Interviewer: A cysteine in a loop, with an arginine next door, marks this site on a MOSC domain-containing protein.

The target: MEQPTTAELEAGLDDVRSSPTDNGTLDLIVRRPEVDEREVLEIGELSVEEGLVGDNWVRKPSSRTDDGGPHPGMQLNIINSRVLALICPDPDRRALAGDQLAIDMDLTEANLPAWTRLAIGSAVIEVTDQPHTGCRKFSQRFGGDSLRFINSDVGGELKLRGINARVVQPGTITTGDAVRKL

The starting minibinder: MKKSEYKRFEKLQDEFLEFYEELAAELGPDNEEYQELAKKDFDEFDELMEGLRLGKDIEEKLDKIEELVERR

Predicted structure:
Amino acid sequence: MEQPTTAELEAGLDDVRSSPTDNGTLDLIVRRPEVDEREVLEIGELSVEEGLVGDNWVRKPSSRTDDGGPHPGMQLNIINSRVLALICPDPDRRALAGDQLAIDMDLTEANLPAWTRLAIGSAVIEVTDQPHTGCRKFSQRFGGDSLRFINSDVGGELKLRGINARVVQPGTITTGDAVRKL
Amino acid sequence: MKKSEYKRFEKLQDEFLEFYEELAAELGPDNEEYQELAKKDFDEFDELMEGLRLGKDIEEKLDKIEELVERR
């Protein structure tokens, strides 16, 4: 089983840092209908109520909400496309990361602070202030060096695990769509 | 986090991951006891990591990670 080493991951950082600051690209749409199920989509629907339509987020309880329902600030998990390619060179395994969207765009706080709105297809999403973490299955799937990489000081600065967003205007998104700041 | 806090975190993370790598090798990655223990401890570790990213109570979070590592 081939998993990236720290040296390989660090060698890719300059490429990650070169991600577009605007006019990025939606490279991957993954729906998670059940636990451990992944469906790669060419076309997805985003709704304010459900997030990515058919995804299991809408059914995930959260102790942080008044009604015990899903956390609205964690509706969409988004990872940088270059980071995803770096941690998972095999494109057939990339949906295992569990993020609904992979976007070729600089995800740092300096570029996409919380509450920035992004237009994708006919939809609009909004970056939230909730950190994107999660390491159990990530470590099992992509290795301990990948986990160390995203959890490092640099990993936090670059948002290597990703960001969270919510849908604020429903619409259709398609792989290859431009991602533009509003 | 300060540089010294990151250094402490990295050491604790290494010890945590090495323990689970060794346990998986001993019991097998599909072993039920290993899977239940790993799920419990990684869920706790993940929550503490979220707290470190939020930047609140960093020393307390690091102390709790250390307790988690020392329990094993």

Designer: Every structure and binding outcome here is computed, with nothing measured. Each mutant is compared with the template, the best design so far. Edited residues are the binder's, and the partners they touch are the target's.

Interviewer: Tyr6 rests against Asp153, and Glu50 pairs with Arg64. What do Tyr6Trp and Glu50Phe do to the interaction?

Designer: They tighten it in the prediction, and both enter the template. Trp6 reaches Ser152 and hydrogen-bonds to Asp153. Phe50 covers Arg64, Met74 and Pro131, while binder Glu47 takes over the salt bridge. Either ring may help by burying more surface.

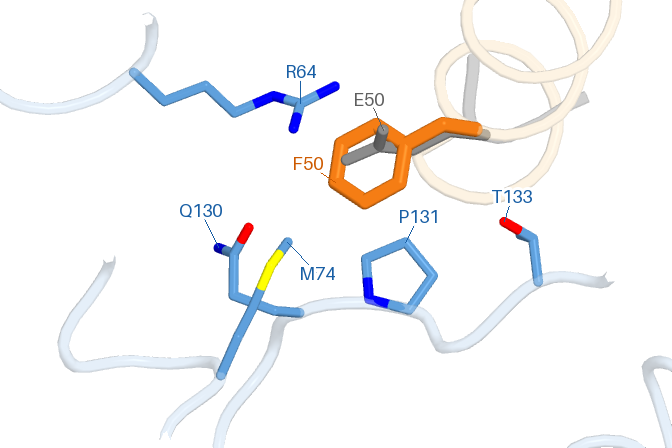
Glu50Phe, with the old side chain gray, the new one orange, and target residues including Arg64, Met74 and Pro131 blue. In every panel, a dashed line is a polar contact in that particular model; the text follows the consensus of the predictions, so the two can differ.

Interviewer: Asp46 lies against Cys135. What happens to affinity with Asp46Leu?

Designer: Predicted affinity falls. No reliable pose emerges, so a preference for something polar here is only a guess.

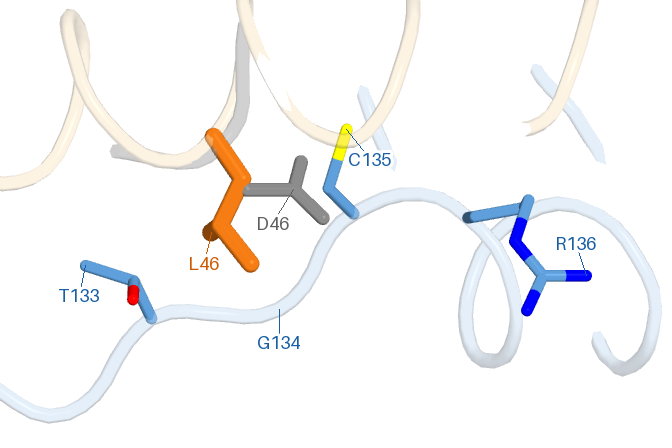
Asp46Leu beside target Cys135 and Arg136.

Interviewer: Phe42 leans on Arg136. What's Phe42Ala likely to do to binding?

Designer: It's expected to diminish it greatly. The binder's placement becomes uncertain; presumably a methyl cannot replace a ring lying against arginine.

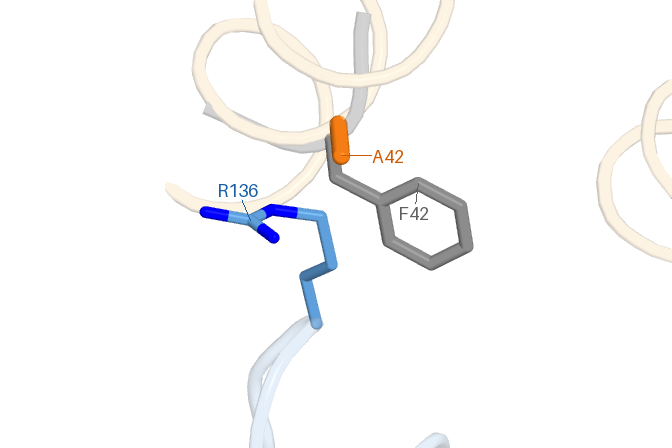
Phe42Ala beside target Arg136.

Interviewer: Trp6 touches Ser152 and Asp153; Phe50 touches Arg64, Met74 and Pro131. How would Trp6His with Phe50Met change the interaction?

Designer: They would weaken it, as modelled. His6 keeps both partners, but Met50 only grazes its patch and binder Glu47 loses Arg64. That suggests position 50, without isolating it.

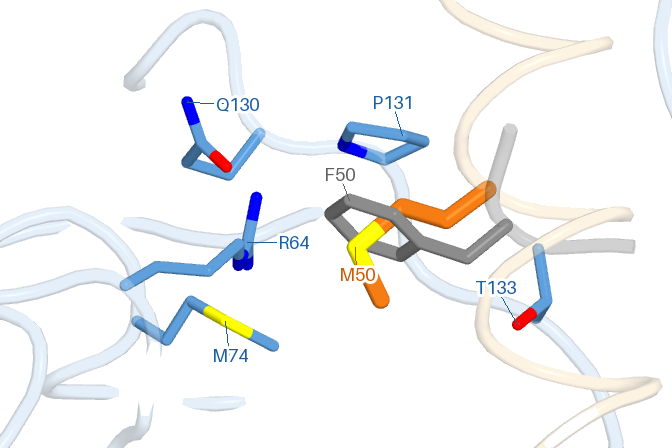
Phe50Met near target Arg64, Met74 and Pro131.

Interviewer: Asp14 pairs with Arg148, Leu17 touches Leu147 and Arg148, Glu47 pairs with Arg64, and Leu54 meets Pro131. What do Asp14Gly, Leu17Tyr, Glu47Asp and Leu54Val do?

Designer: They loosen the predicted interaction severely, leaving no trustworthy pose. Glycine removes a charge and may destabilize the helix, and tyrosine may crowd its neighbours, but blame can't be assigned.

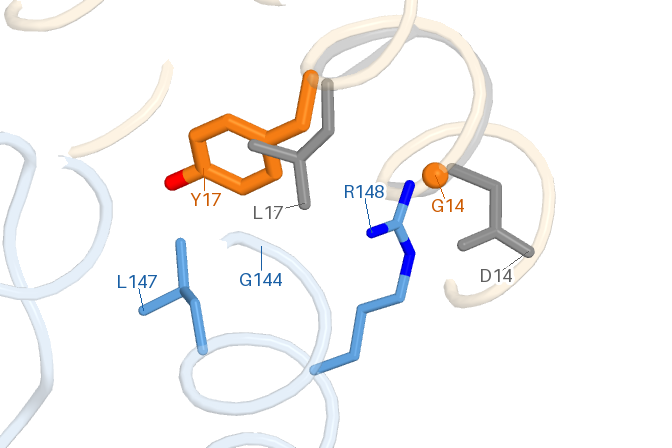
Leu17Tyr and Asp14Gly, overlaid on the earlier pose, near target Leu147 and Arg148.

Interviewer: What happens with Leu17Phe alone, at that contact with Leu147 and Arg148?

Designer: Computed affinity falls sharply, again without a dependable pose. An aromatic ring probably fits poorly against this target helix.

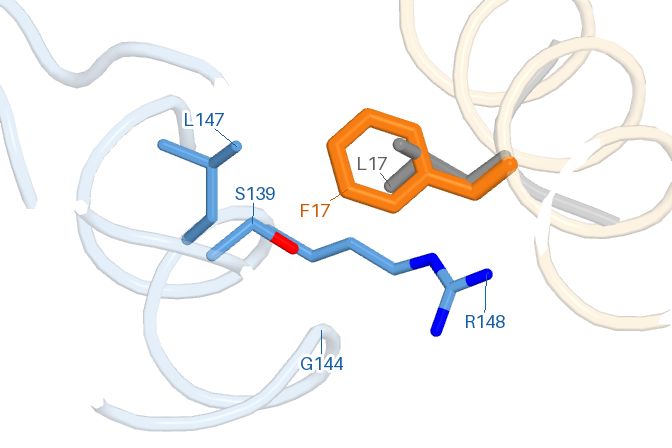
Leu17Phe near target Gly144, Leu147 and Arg148.

Interviewer: Glu18 only brushes Arg148. What's Glu18Thr likely to do?

Designer: It's predicted to enhance binding, and joins the template. Thr18 hydrogen-bonds to Arg148, perhaps adjusting how the helix sits. Binder Glu10 gains Ser152 and Asp153, although binder Arg53 loses backbone bonds to Ile150 and Ser152.

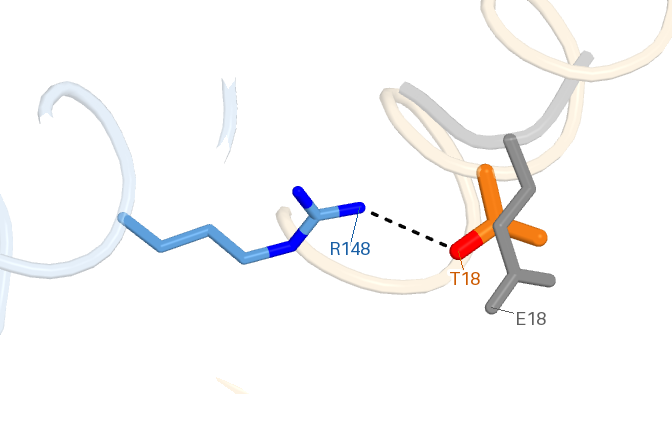
Glu18Thr beside target Arg148.

Interviewer: Glu10 now touches Ser152 and bonds to Asp153's backbone. How would Glu10Phe change the interaction?

Designer: It would weaken it greatly, by the prediction. The ring merely skims Arg148, and binder Lys3 loses its salt bridge to Asp153. The missing polar contacts probably explain it.

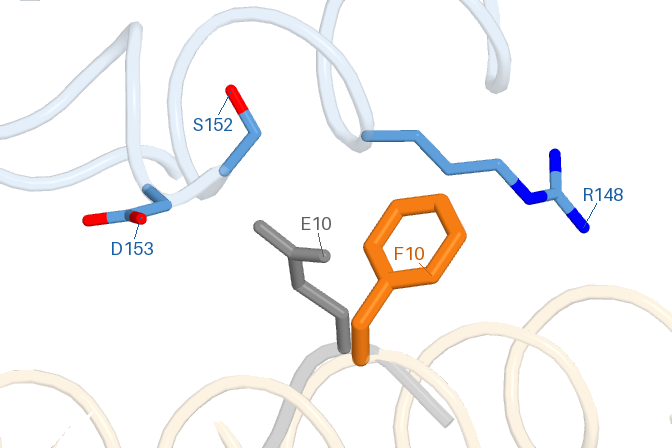
Glu10Phe near target Arg148, Ser152 and Asp153.

Interviewer: Met49 contacts Thr133 and Asn151. Say what Met49Thr does.

Designer: It tightens the modelled interaction and is kept. Thr49 retains only Thr133, so the contacts don't explain the gain.

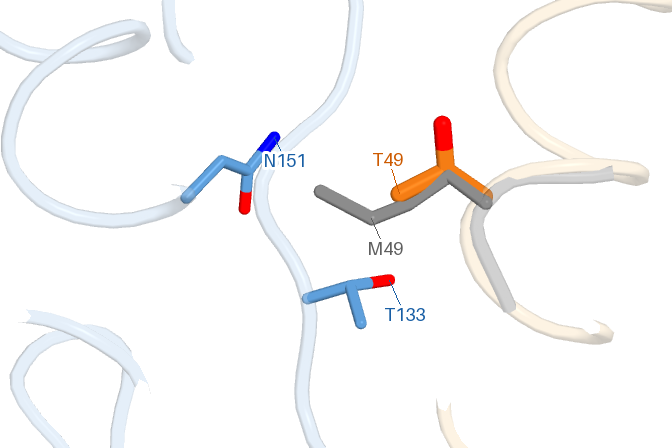
Met49Thr near target Thr133 and Asn151.

Interviewer: Leu17 meets Leu147 and Arg148, Phe42 meets Arg136, and Gly51 has no steady partner. Arg53 touches Pro131, Thr133 and Asn151's backbone. What happens with Leu17Ile, Phe42Trp, Gly51Asp and Arg53Gln?

Designer: Predicted affinity rises, making this the template. Ile17 keeps its partners, Trp42 spans Arg136 and Leu147, and Asp51 pairs with Arg64. Gln53 hydrogen-bonds to Asn151, whose backbone now bonds to binder Gln13. Broader packing and better polar matching may both contribute.

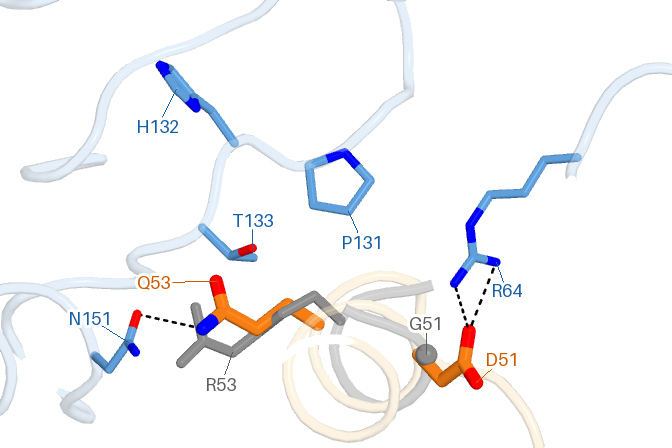
Arg53Gln and Gly51Asp near target Arg64, Pro131 and Asn151.

Interviewer: Phe9 rests on Asn151, and Gln53 bonds to it. What are Phe9Pro and Gln53Phe likely to do?

Designer: Diminish predicted binding greatly. Pro9 loses contact and may distort the helix. Phe53 still sits against Pro131, Thr133 and Asn151, but cannot supply glutamine's hydrogen bond.

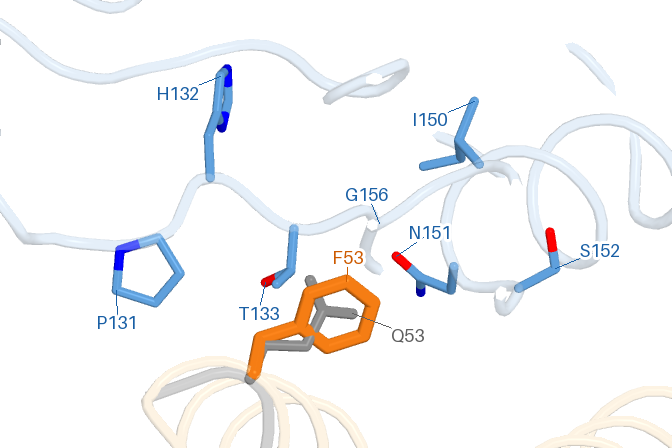
Gln53Phe near target Pro131, Thr133 and Asn151.

Interviewer: Phe9 meets Asn151, Lys39 grazes Arg136, Asp46 touches Cys135 and bonds to Arg136's backbone, and Leu54 meets Pro131. How would Phe9Ala, Lys39Glu, Asp46His and Leu54Arg change things?

Designer: They would weaken the modelled interaction substantially. Ala9 loses Asn151, Glu39 remains marginal, His46 bonds to Thr133 instead, and Arg54 brings positive charge near Arg64. Lost packing and repulsion are both plausible causes.

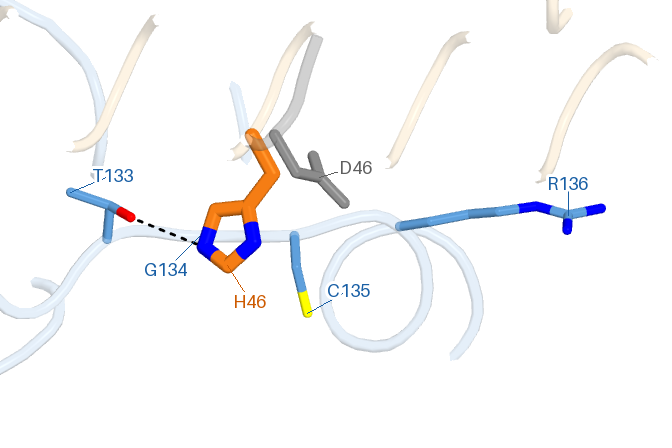
Asp46His near target Thr133, Cys135 and Arg136.

Interviewer: Trp6 now covers Ser152, Asp153 and Gly156. What does Trp6Thr do?

Designer: It loosens the predicted interaction. Thr6 reaches only Asp153, and binder Gln13 and Gln53 lose bonds to Asn151. The broad ring probably steadies this whole region.

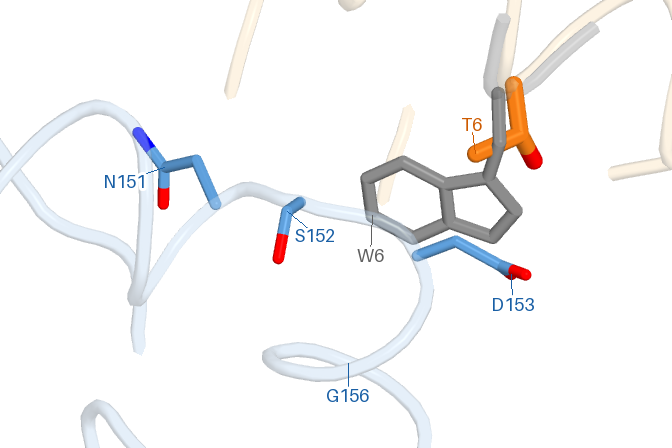
Trp6Thr near target Ser152, Asp153 and Gly156.

Interviewer: Ala38 skims Arg136, Phe50 covers Arg64, Met74 and Pro131, Asp51 pairs with Arg64, and Gln53 bonds to Asn151. What happens with Ala38Glu, Phe50Tyr, Asp51Lys and Gln53Arg?

Designer: Computed affinity falls. Glu38 gains a salt bridge to Arg136 and Tyr50 a hydrogen bond to Gln130, but Lys51 loses Arg64 and Arg53 loses Asn151. The losses seem to outweigh the gains.

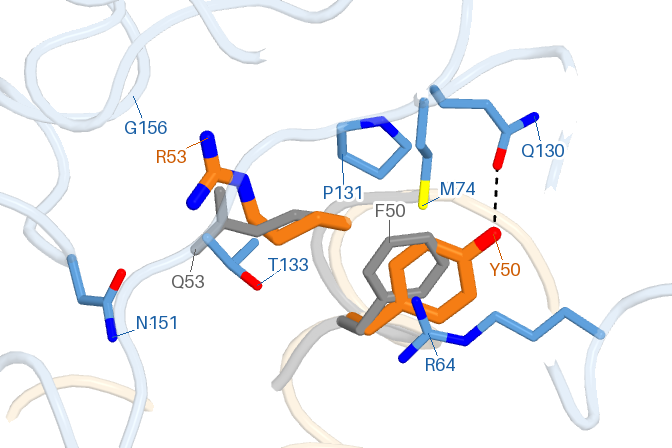
Phe50Tyr and Gln53Arg near target Gln130, Pro131 and Asn151.

Interviewer: In this template Glu10 still holds Ser152 and Asp153's backbone. What's Glu10Phe likely to do here?

Designer: It's expected to diminish binding. The ring now settles against Arg148 and Ser152, but the backbone bond goes, as does binder Lys3's salt bridge. Packing apparently doesn't compensate.

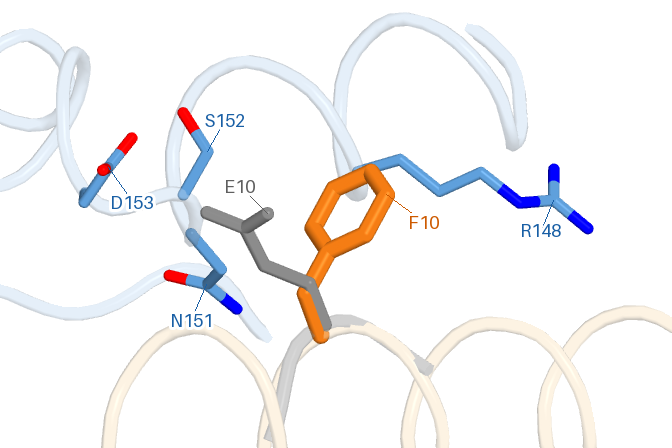
Glu10Phe beside target Arg148, Ser152 and Asp153.

Interviewer: With Asp51 on Arg64 and Gln53 on Asn151, how would Asp51Leu and Gln53Arg change the interaction?

Designer: They would weaken it, as computed. Arg53 bonds to the backbone of Asn151 and Ser152, but Leu51 finds no lasting partner, and binder Trp6 slips off Ser152 and Gly156. Either the lost charge pair or that shift could be responsible.

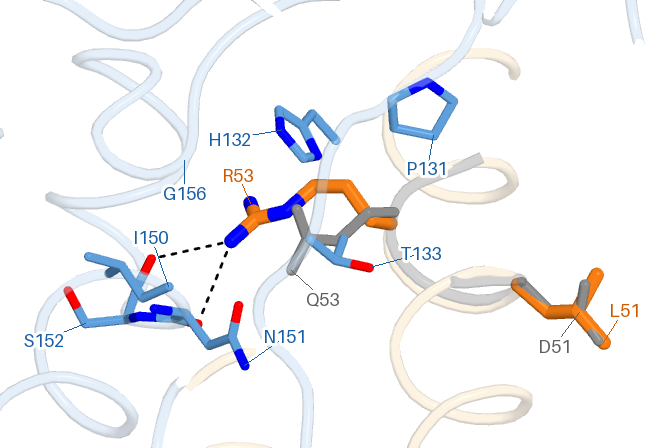
Gln53Arg and Asp51Leu with target Pro131, Asn151 and Ser152.

Interviewer: Glu10 bonds to Asp153's backbone, and Asp14 pairs with Arg148. Say what Glu10Asp and Asp14Asn do.

Designer: They loosen the predicted interaction. Asp10 keeps Ser152 but loses the backbone bond, and Asn14 offers Arg148 only a neutral hydrogen bond. Reach, charge or both may matter.

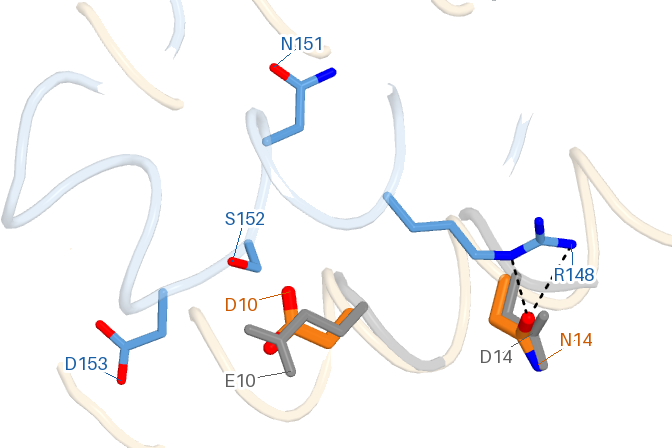
Glu10Asp and Asp14Asn near target Arg148, Ser152 and Asp153.

Interviewer: Which design comes out best?

Designer: The one carrying Tyr6Trp, Leu17Ile, Glu18Thr, Phe42Trp, Met49Thr, Glu50Phe, Gly51Asp and Arg53Gln. Its predicted binding is far better than the start's, with a confidently modelled interface.

Its sequence: MKKSEWKRFEKLQDEFITFYEELAAELGPDNEEYQELAKKDWDEFDELTFDLQLGKDIEEKLDKIEELVERR

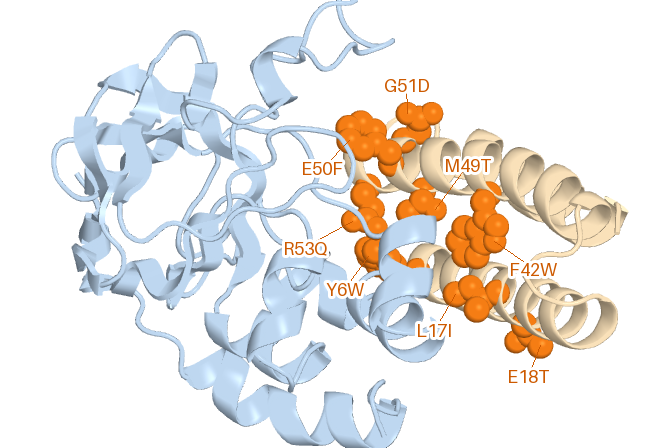
The whole final complex, with the target pale blue, the binder pale orange, and side chains that differ from the start as orange spheres.

Interviewer: So what does this target want from a binder?

Designer: The predictions favor broad aromatic side chains at separate patches: Trp6 over Ser152, Asp153 and Gly156, Trp42 against Arg136 and Leu147, and Phe50 on Arg64, Met74 and Pro131. Binder Phe9 and Leu54 add packing, though neither is varied alone. Position 17 suits an aliphatic residue, leucine or isoleucine.

Around these, they favor matched polar partners. Target Arg148 takes binder Asp14, Thr18 and Glu21, and target Arg64 takes Asp51. Binder Gln13 and Gln53 bond to Asn151, binder Lys3 and Glu10 hold Asp153, and binder Asp46 sits by the cysteine. Threonine is preferred to methionine at 49.

They disfavor shrinking the rings at 6 and 42, aromatics at 10 or 17, and leucine at 46. Less certainly, since the evidence comes from combined edits, they argue against proline or glycine in the first helix, losing the acid at 51, and placing positive charge near target Arg64.